Scientist: How does a nanobody grip a site made mostly of loops, where aromatic side chains lie among exposed backbone and scattered charges? The target is the peptide methionine sulfoxide reductase MsrB.

Its sequence is: MTTPSTSGSDRVERSPEEWKQQLTPEQFQVARRGGTERAFTGAYWNHKGDGIYHCICCDTPLFSSSTKFESGTGWPSFWQGVSSGAIITKEDFSHGMVRREIVCARCDSHLGHVFSDGPAPTGQRYCVNSASLQFKDGVHS

The starting nanobody is: EVQLVESGGGLVQAGGSLRLSCVASGIDVEDYMLAWYRQPPGNERDWVATIYEDGTYYADSVKGRFTVSRDNAKNTLYLQMNSLEPEDTATYYCWDEENEIWGQGTLVTVSS

Folding the sequences together gives this model.
């Protein structure tokens, strides 16, 4: 049995075995192993609820429904994260293309990729796997 | 290398039909996620329909009225638009998700 720890900078670290106990196999493959869910099969690509999408791994808030838009890609899409620093962008040169991977800043969960073809006001499209998210209903004021 | 060219737009009366075409080069339409979007005058671009592998998907506003399809031999994506409404007036764009390529657009105007 391992006790997960959080660093003094709010990091969340757990063993692969602990993550597997917490996550479904699909969630683990996407969030911890960098997989991509098949388009149009996830829980949130056409989801329209008001609230906050949290990291499936560490439960950190990542995206608000207020920035969600219909991208037509088959993955949930957002034009902005909930706060600066919640999401880290990394360059991704895999598959012969330059893309920008996005990960949860607290636990390194793979979220998806960000593109510059999004709507105003940011012009960004955060293209996120549903398997990396857990939606929580919220009240806006 | 990848190019998408839309055609078939024009003026049509409400209740009418129109078919848009998007001819692709540099890719095979059967292998890629391709979509139609539209931008109404003075508004943001909105998703319309997507075709990918064995599925077709539609925005709620067009479901039941529009049909996306492809002809692999002509390397062309189609959008069949039926029961057109003035709210369907927009420039329609073809899009390739994997290559991040847009066409130049074709204008559809629906008069009442």
């Amino acid at each position: 049995m391992t006790t997960p720890s959080t660093s003094g900078s709010d990091r969340v670290e757990r063993s692969p075995e602990e993550w597997k106990q917490q996550l479904t196999p699909e969630q683990f493959q996407v969030a911890r192993r960098g997989g991509t869910e098949r388009a149009f099969t996830g829980a949130y690509w056409n989801h329209k609820g008001d609230g906050i999408y949290h990291c499936i791994c560490c439960d950190t808030p990542l995206f608000s429904s207020s920035t969600k838009f219909e991208s037509g890609t088959g993955w949930p899409s957002f034009w902005q994260g909930v706060s600066s620093g919640a999401i880290i962008t990394k360059e991704d040169f895999s598959h012969g293309m330059v893309r920008r991977e996005i990960v949860c800043a607290r636990c390194d969960s793979h979220l998806g990729h960000v593109f510059s073809d999004g709507p105003a006001p940011t012009g960004q499209r955060y293209c996120v796997n549903s398997a990396s998210l857990q939606f929580k209903d919220g009240v806006h004021s | 290398e990848v190019q998408l060219v839309e055609s078939g737009g024009g003026l049509v009366q409400a209740g009418g039909s129109l078919r848009l075409s998007c001819v692709a080069s540099g890719i095979d339409v059967e292998d890629y996620m391709l979509a139609w979007y539209r931008q109404p005058p003075g508004n943001e671009r909105d998703w319309v329909a997507t075709i990918y592998e064995d599925g077709t998907y539609y925005a709620d506003s067009v479901k039941g009225r529009f049909t996306v399809s492809r002809d692999n031999a002509k390397n062309t994506l189609y959008l069949q638009m039926n029961s057109l409404e003035p709210e369907d007036t927009a420039t329609y764009y073809c899009w390739d998700e994997e290559n991040e390529i847009w066409g130049q657009g074709t204008l559809v105007t629906v008069s009442s």

Colleague: The structures and outcomes here are computed, not measured, so real binding may differ. Numbering is sequential along each chain, with no antibody scheme. Initially, binder Met33, Thr50, Tyr52 and Tyr57 gather around target Ala39, Phe40 and Trp45. Binder Tyr37, Trp47 and Trp95 meet the target loop from Glu70 to Thr73, and binder Asp60 pairs with target Lys48. Each step is compared with the parent, the best design so far.

Scientist: Would swapping Asp54 to Gly, in CDR2, make the binder better?

Colleague: Probably not; it looks about the same, so the parent stays. Neither residue keeps a contact with the target, which may be why losing the acidic side chain matters little.

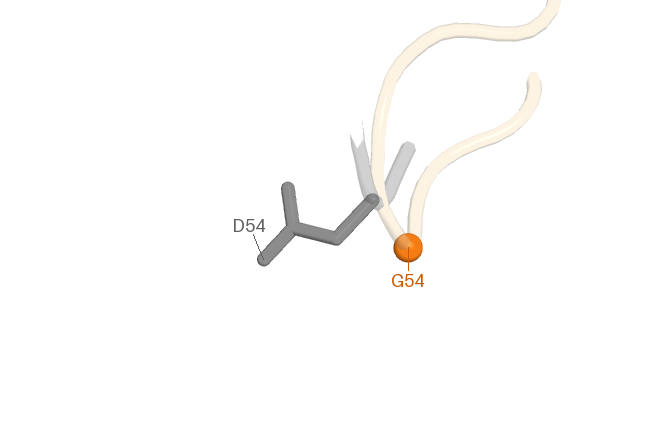
Asp54 to Gly, with old in gray and new in orange; target residues, blue in these close-ups, are too distant to be drawn here. Only one of the repeated predictions is pictured each time, with dashes for its possible hydrogen bonds; the description keeps to bonds found in a majority of the models.

Scientist: How would Glu98 to Asp, in CDR3, change the interaction?

Colleague: It is predicted to weaken it greatly. The swap keeps the charge and shortens the side chain by one carbon, yet the binder can no longer be placed reliably. Glu98 has no steady target partner, so the contacts don't explain this.

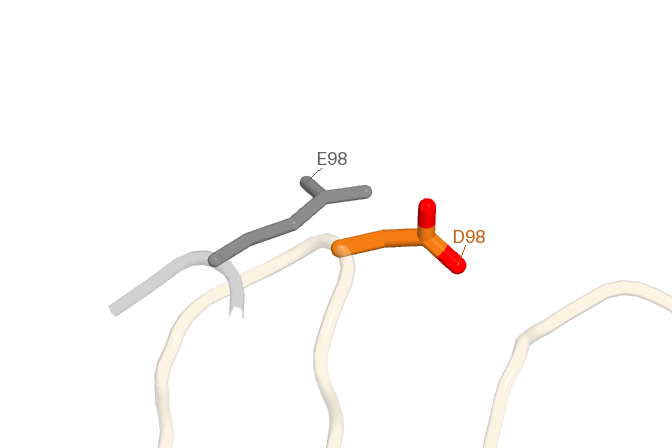
Glu98 to Asp, with no target residue near enough to draw.

Scientist: If we swap Tyr57 to Met, in CDR2, is the binder expected to hold on any differently?

Colleague: Yes, it loses much of its predicted hold. The tyrosine rests against target Phe40 and Trp45, while the variant has no dependable binding position. A flexible methionine probably cannot replace a flat ring against those aromatics.

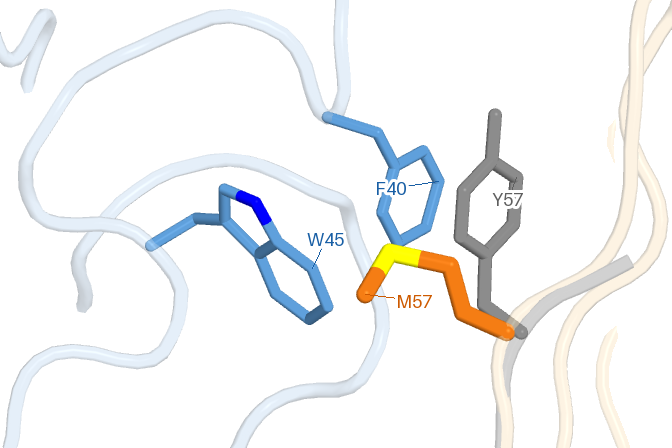
Tyr57 to Met, overlaid on the parent's pose beside target Phe40 and Trp45.

Scientist: Would Tyr52 to Gln with Tyr57 to Arg, both in CDR2, improve the binder?

Colleague: Probably not; it looks far worse. In the parent, Tyr52 covers target Ala39, and Tyr57 the aromatic pair. With polar chains replacing both rings, the placement becomes uncertain. Lost packing is plausible, but either swap could be responsible.

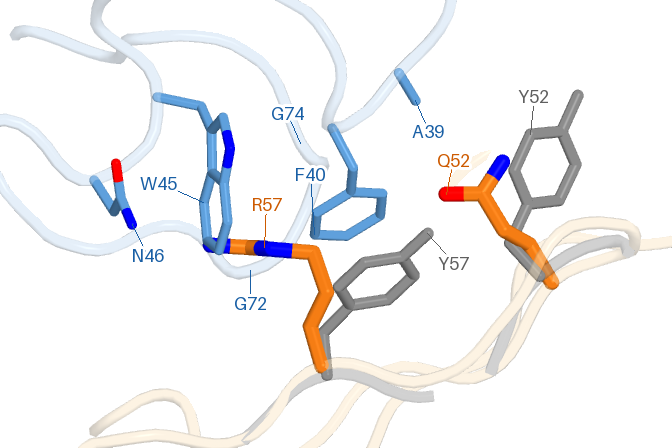
Tyr52 to Gln and Tyr57 to Arg on the parent's pose, near target Ala39, Phe40 and Trp45.

Scientist: What would Tyr57 to Lys alone do to the interaction?

Colleague: It is expected to weaken it sharply, and no convincing complex emerges. Lysine removes the ring and brings a charge toward target Phe40 and Trp45, which likely suits that nonpolar patch poorly.

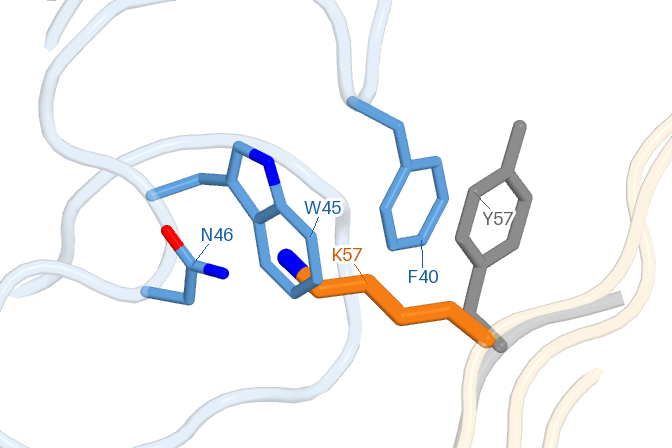
Tyr57 to Lys on the parent's pose, with target Phe40, Trp45 and Asn46.

Scientist: With Thr50 to Tyr and Ala59 to Val in CDR2, does the modelled hold change?

Colleague: Yes, it drops steeply in the prediction, leaving the pose unclear. Binder Thr50 sits against target Phe40 and hydrogen-bonds to the backbone of target Gly72; binder Ala59 only grazes target Glu70. Tyrosine may be too bulky for threonine's niche, though valine could contribute.

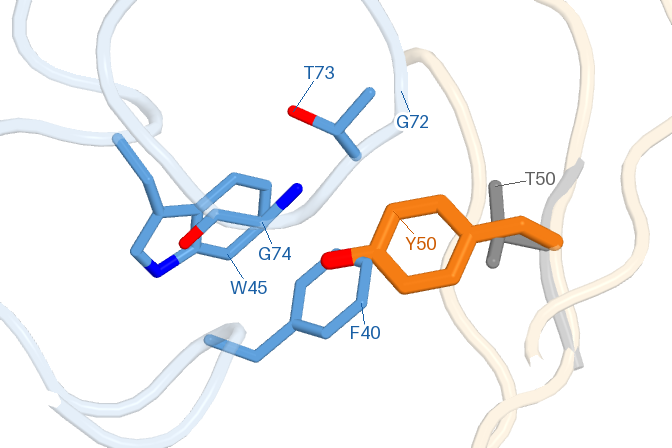
Thr50 to Tyr on the parent's pose, among target Phe40, Trp45, Gly72 and Thr73.

Scientist: Would Ala59 to Asn make the binder better?

Colleague: Probably, yes, and this variant becomes the parent. Like alanine, asparagine just brushes target Glu70. A polar amide is reasonable beside an acid, but no new contact accounts for the gain.

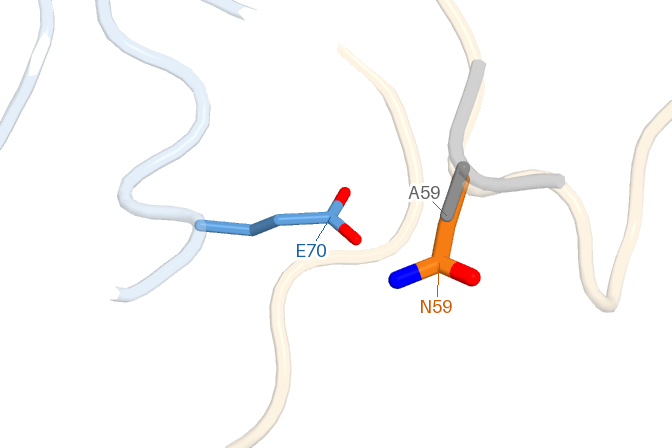
Ala59 to Asn beside target Glu70.

Scientist: How would Met33 to Gln, in CDR1, alter the interaction?

Colleague: The prediction is a much weaker one. In this parent, the methionine nestles against target Phe40, Thr73 and Trp75; with glutamine, there is no trustworthy pose. The two are similar in length, so burying a polar amide is the likelier problem.

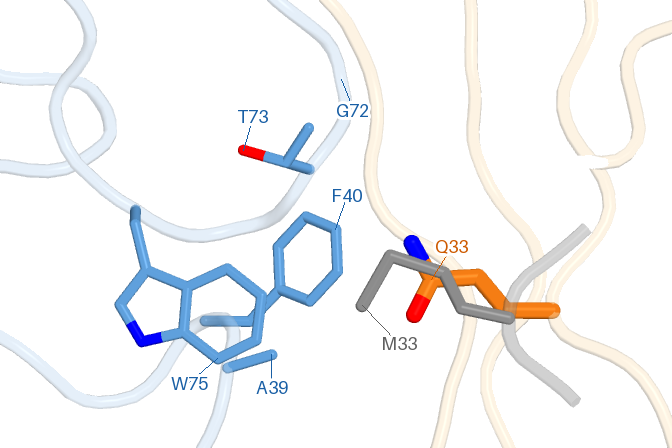
Met33 to Gln, with target Phe40, Thr73 and Trp75.

Scientist: If we swap Tyr57 to Gln and Glu98 to Gly, does the binder's predicted grip differ?

Colleague: Yes, it is expected to be far looser, with no settled placement. The ring against target Phe40 and Trp45 goes, as does a glutamate that now skims target Met97 and Arg99. Glycine may also make CDR3 floppier, but the effects can't be separated.

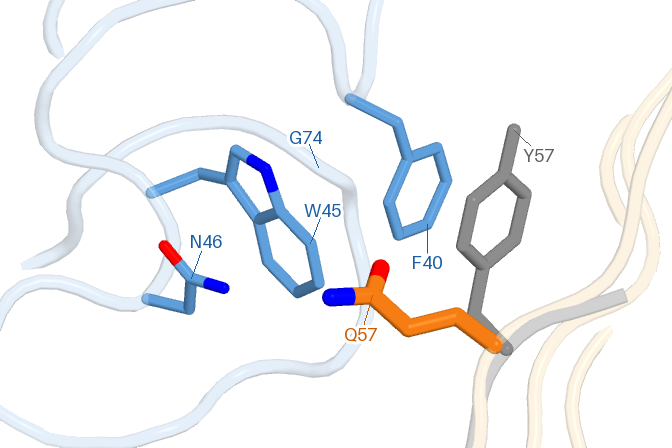
Tyr57 to Gln on the parent's pose, near target Phe40, Trp45 and Asn46.

Scientist: Would Tyr57 to Ser with Glu98 to Leu give a better binder?

Colleague: Probably not; it looks much worse, and its pose is unresolved. Serine seems too small to cover target Phe40 and Trp45. Leucine might suit target Met97, but it removes an acid near target Arg99, so both swaps could carry a cost.

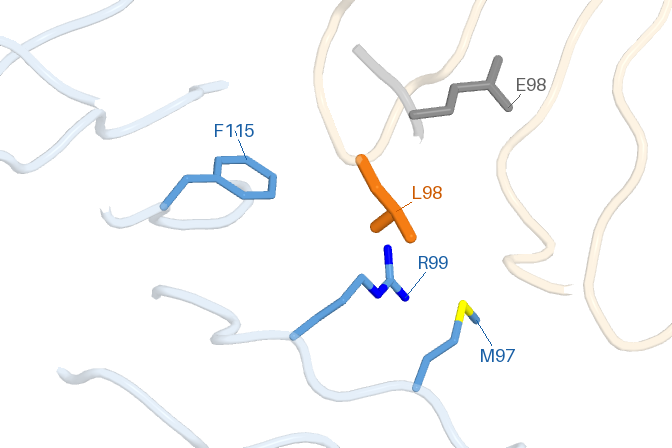
Glu98 to Leu, with target Met97, Arg99 and Phe115.

Scientist: How would Tyr57 to Asp, plus Glu100 to Asn in CDR3, affect the interaction?

Colleague: It is predicted to weaken it severely. Binder Glu100 lies against target Phe115, close to the like charge of target Asp117. Asparagine should ease that repulsion, but aspartate at binder position 57 puts a charge by the aromatic pair. Together they yield no reliable pose, and Asn100 can't be judged alone.

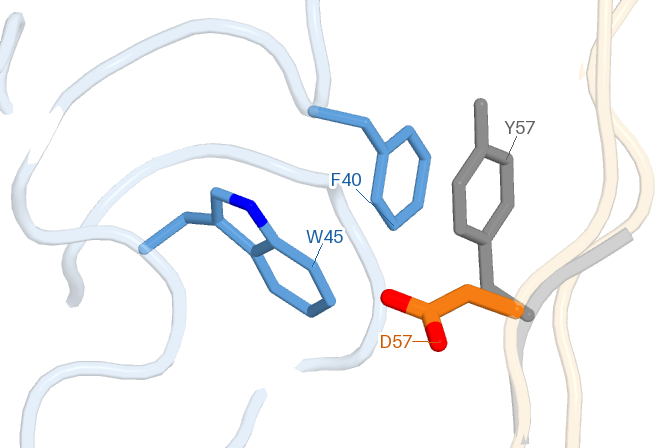
Tyr57 to Asp on the parent's pose, facing target Phe40 and Trp45.

Scientist: Would Asn59 to Ala, with Glu97 to Pro in CDR3, make the binder better?

Colleague: Probably, yes; this is the new parent. Binder Glu97 only skims target Thr73 and Trp75, whereas proline settles against Thr73 and may stiffen CDR3. Binder position 59 still grazes target Glu70. With alanine restored, proline is the only difference from the start, so it earns the credit for the gain over that design.

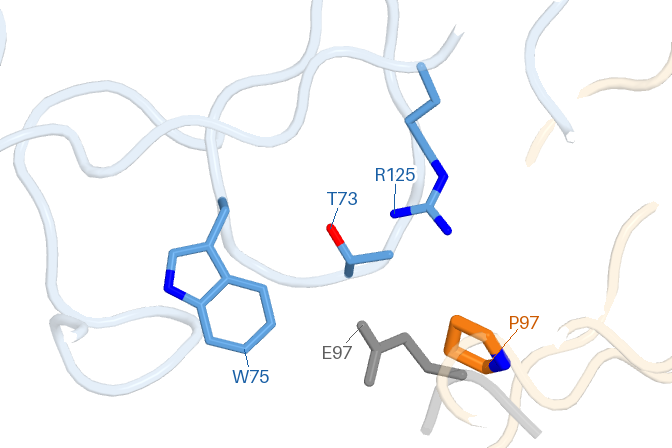
Glu97 to Pro, with target Thr73, Trp75 and Arg125.

Scientist: If we swap Val29 to Ile, in CDR1, does the computed hold change?

Colleague: Not really; it is predicted to be much as before, and valine stays. Neither side chain steadily engages the target, so the extra carbon presumably has nothing there to cover.

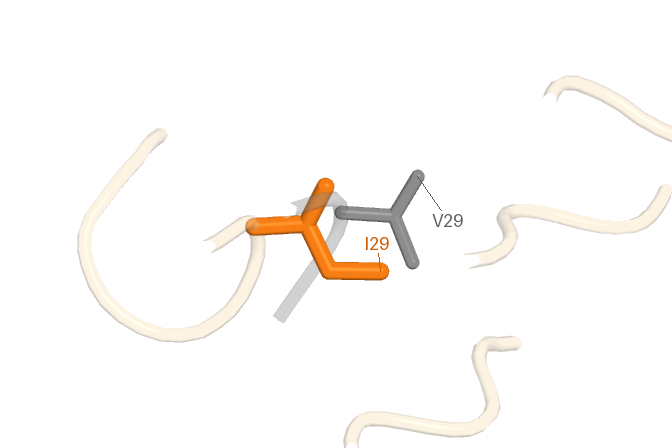
Val29 to Ile, with no target residue close enough to show.

Scientist: How would the binder swaps Ala59 to Asn and Glu100 to Arg change the interaction?

Colleague: They are predicted to strengthen it, and both carry forward. Arginine keeps the packing against target Phe115 and removes the like-charge pairing with target Asp117, a plausible benefit. But Asn59, still only brushing target Glu70, helps by itself in an earlier step, so arginine's share is unknown.

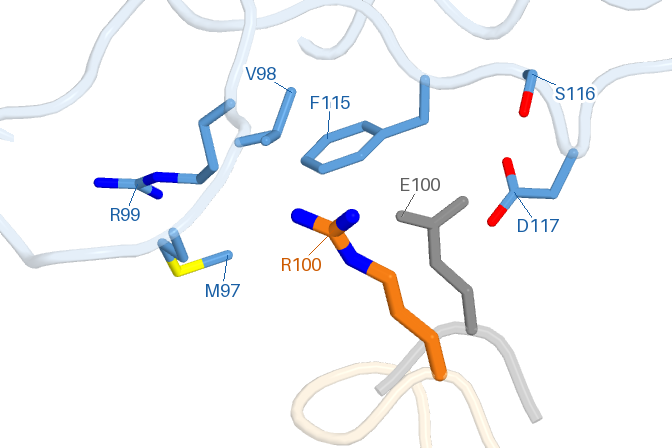
Glu100 to Arg, near target Met97, Phe115 and Asp117.

Scientist: Would Tyr57 to Phe with Arg100 to Tyr improve the binder?

Colleague: Probably not; it looks far worse. Binder Phe57 still meets target Phe40 and Trp45, and binder Tyr100 keeps target Phe115 while adding target Met97, so the contacts don't explain the drop. The missing hydroxyl at 57 or the lost positive charge at 100 might matter.

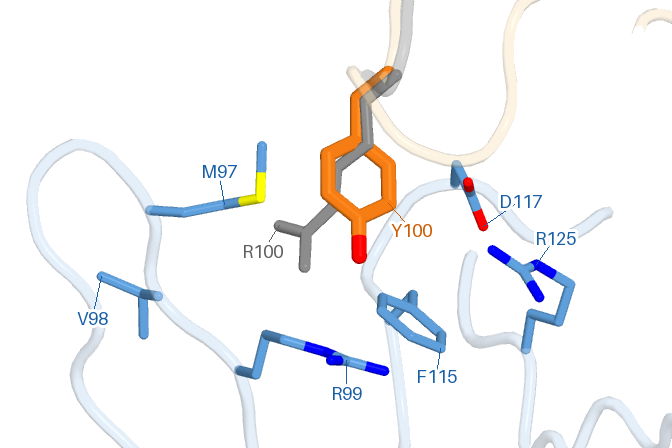
Arg100 to Tyr, with target Met97, Phe115 and Asp117.

Scientist: What would binder Tyr57 to Ile do to the interaction?

Colleague: It is expected to weaken it greatly, leaving no credible pose. Isoleucine is nonpolar but short and branched, which suggests that target Phe40 and Trp45 need a broad, flat partner as well as a greasy one.

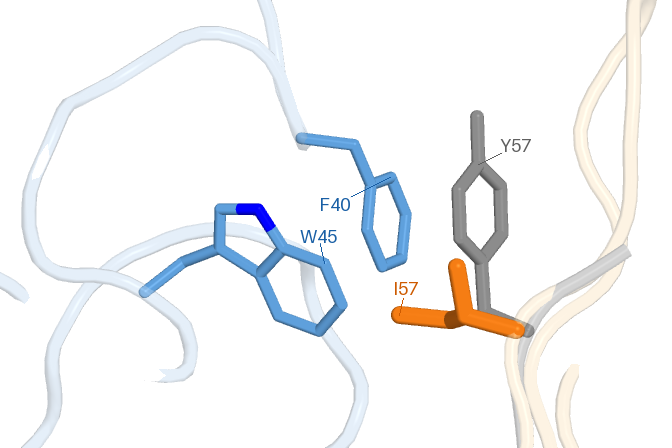
Tyr57 to Ile on the parent's pose, beside target Phe40 and Trp45.

Scientist: If we swap Tyr52 to Leu, is the binder predicted to hold on differently?

Colleague: Yes, its modelled hold falls sharply. In this parent, Tyr52 spans target Ala39 and Phe40; with leucine, the placement is doubtful. The smaller side chain probably lacks the ring's reach and flat face.

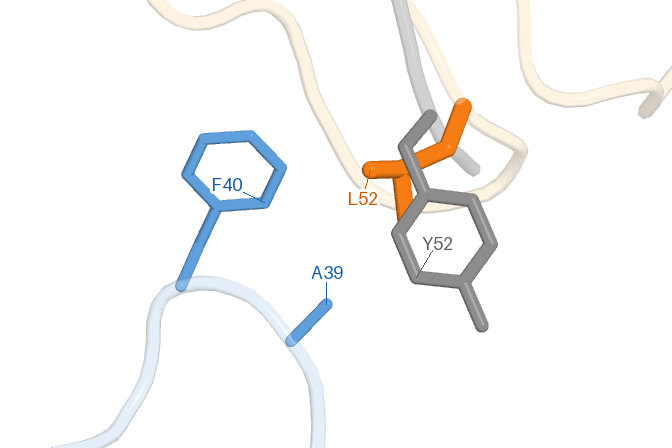
Tyr52 to Leu, with target Ala39 and Phe40.

Scientist: Would Tyr57 to Leu with Arg100 to His make the binder better?

Colleague: Probably not; it looks much worse and cannot be positioned with confidence. Leucine gives up the ring against target Phe40 and Trp45. Histidine, shorter than arginine and mostly neutral, may suit target Phe115 and Asp117 less well. Neither swap is isolated here.

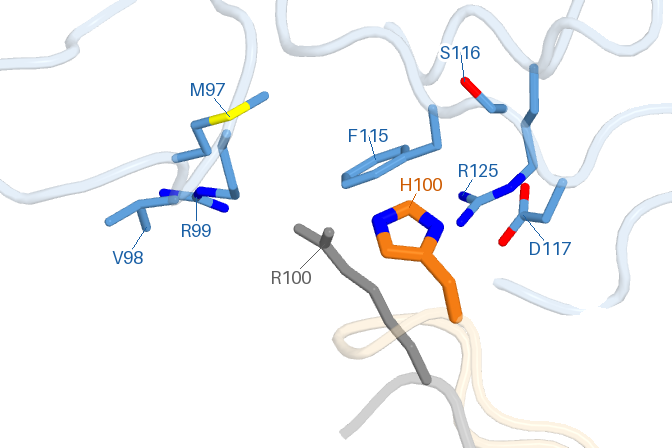
Arg100 to His, near target Met97, Phe115 and Asp117.

Scientist: Which design comes out best overall?

Colleague: The one carrying Ala59 to Asn, Glu97 to Pro and Glu100 to Arg. It is predicted to be far better than the start, with a confidently modelled interface.

Its sequence is: EVQLVESGGGLVQAGGSLRLSCVASGIDVEDYMLAWYRQPPGNERDWVATIYEDGTYYNDSVKGRFTVSRDNAKNTLYLQMNSLEPEDTATYYCWDPENRIWGQGTLVTVSS

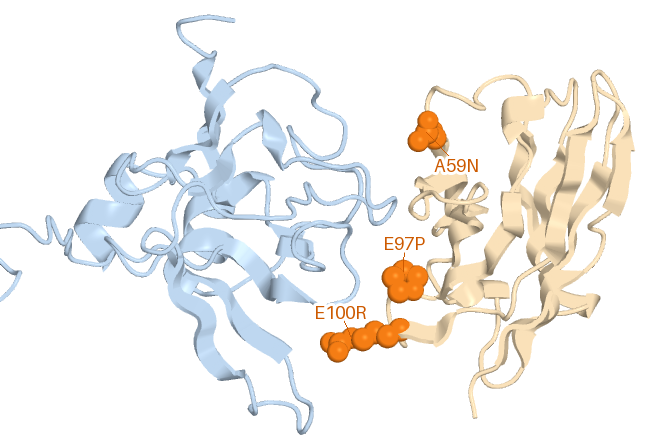
The whole final complex, with the target pale blue, the binder pale orange and side chains that differ from the start as orange spheres.

Scientist: So what does this target want from a binder?

Colleague: The predictions favor tyrosines at binder positions 52 and 57 over target Ala39, Phe40 and Trp45, alongside a nonpolar Met33 and a small Thr50 that hydrogen-bonds to the backbone of target Gly72. Binder Tyr37, Trp47 and Trp95 line the target loop from Glu70 to Thr73, and binder Glu53 forms a salt bridge with target Arg38, though no step tests those four.

They also favor a compact binder Pro97 against target Thr73, a polar Asn59 at the edge and, less certainly, a long, positive Arg100 by target Phe115 and Asp117. They argue against aliphatic or charged replacements for binder Tyr57, leucine at 52, glutamine at 33 and possibly bulk at 50. Shortening binder Glu98 to Asp is also disfavored, so a residue with little target contact is not necessarily free to change.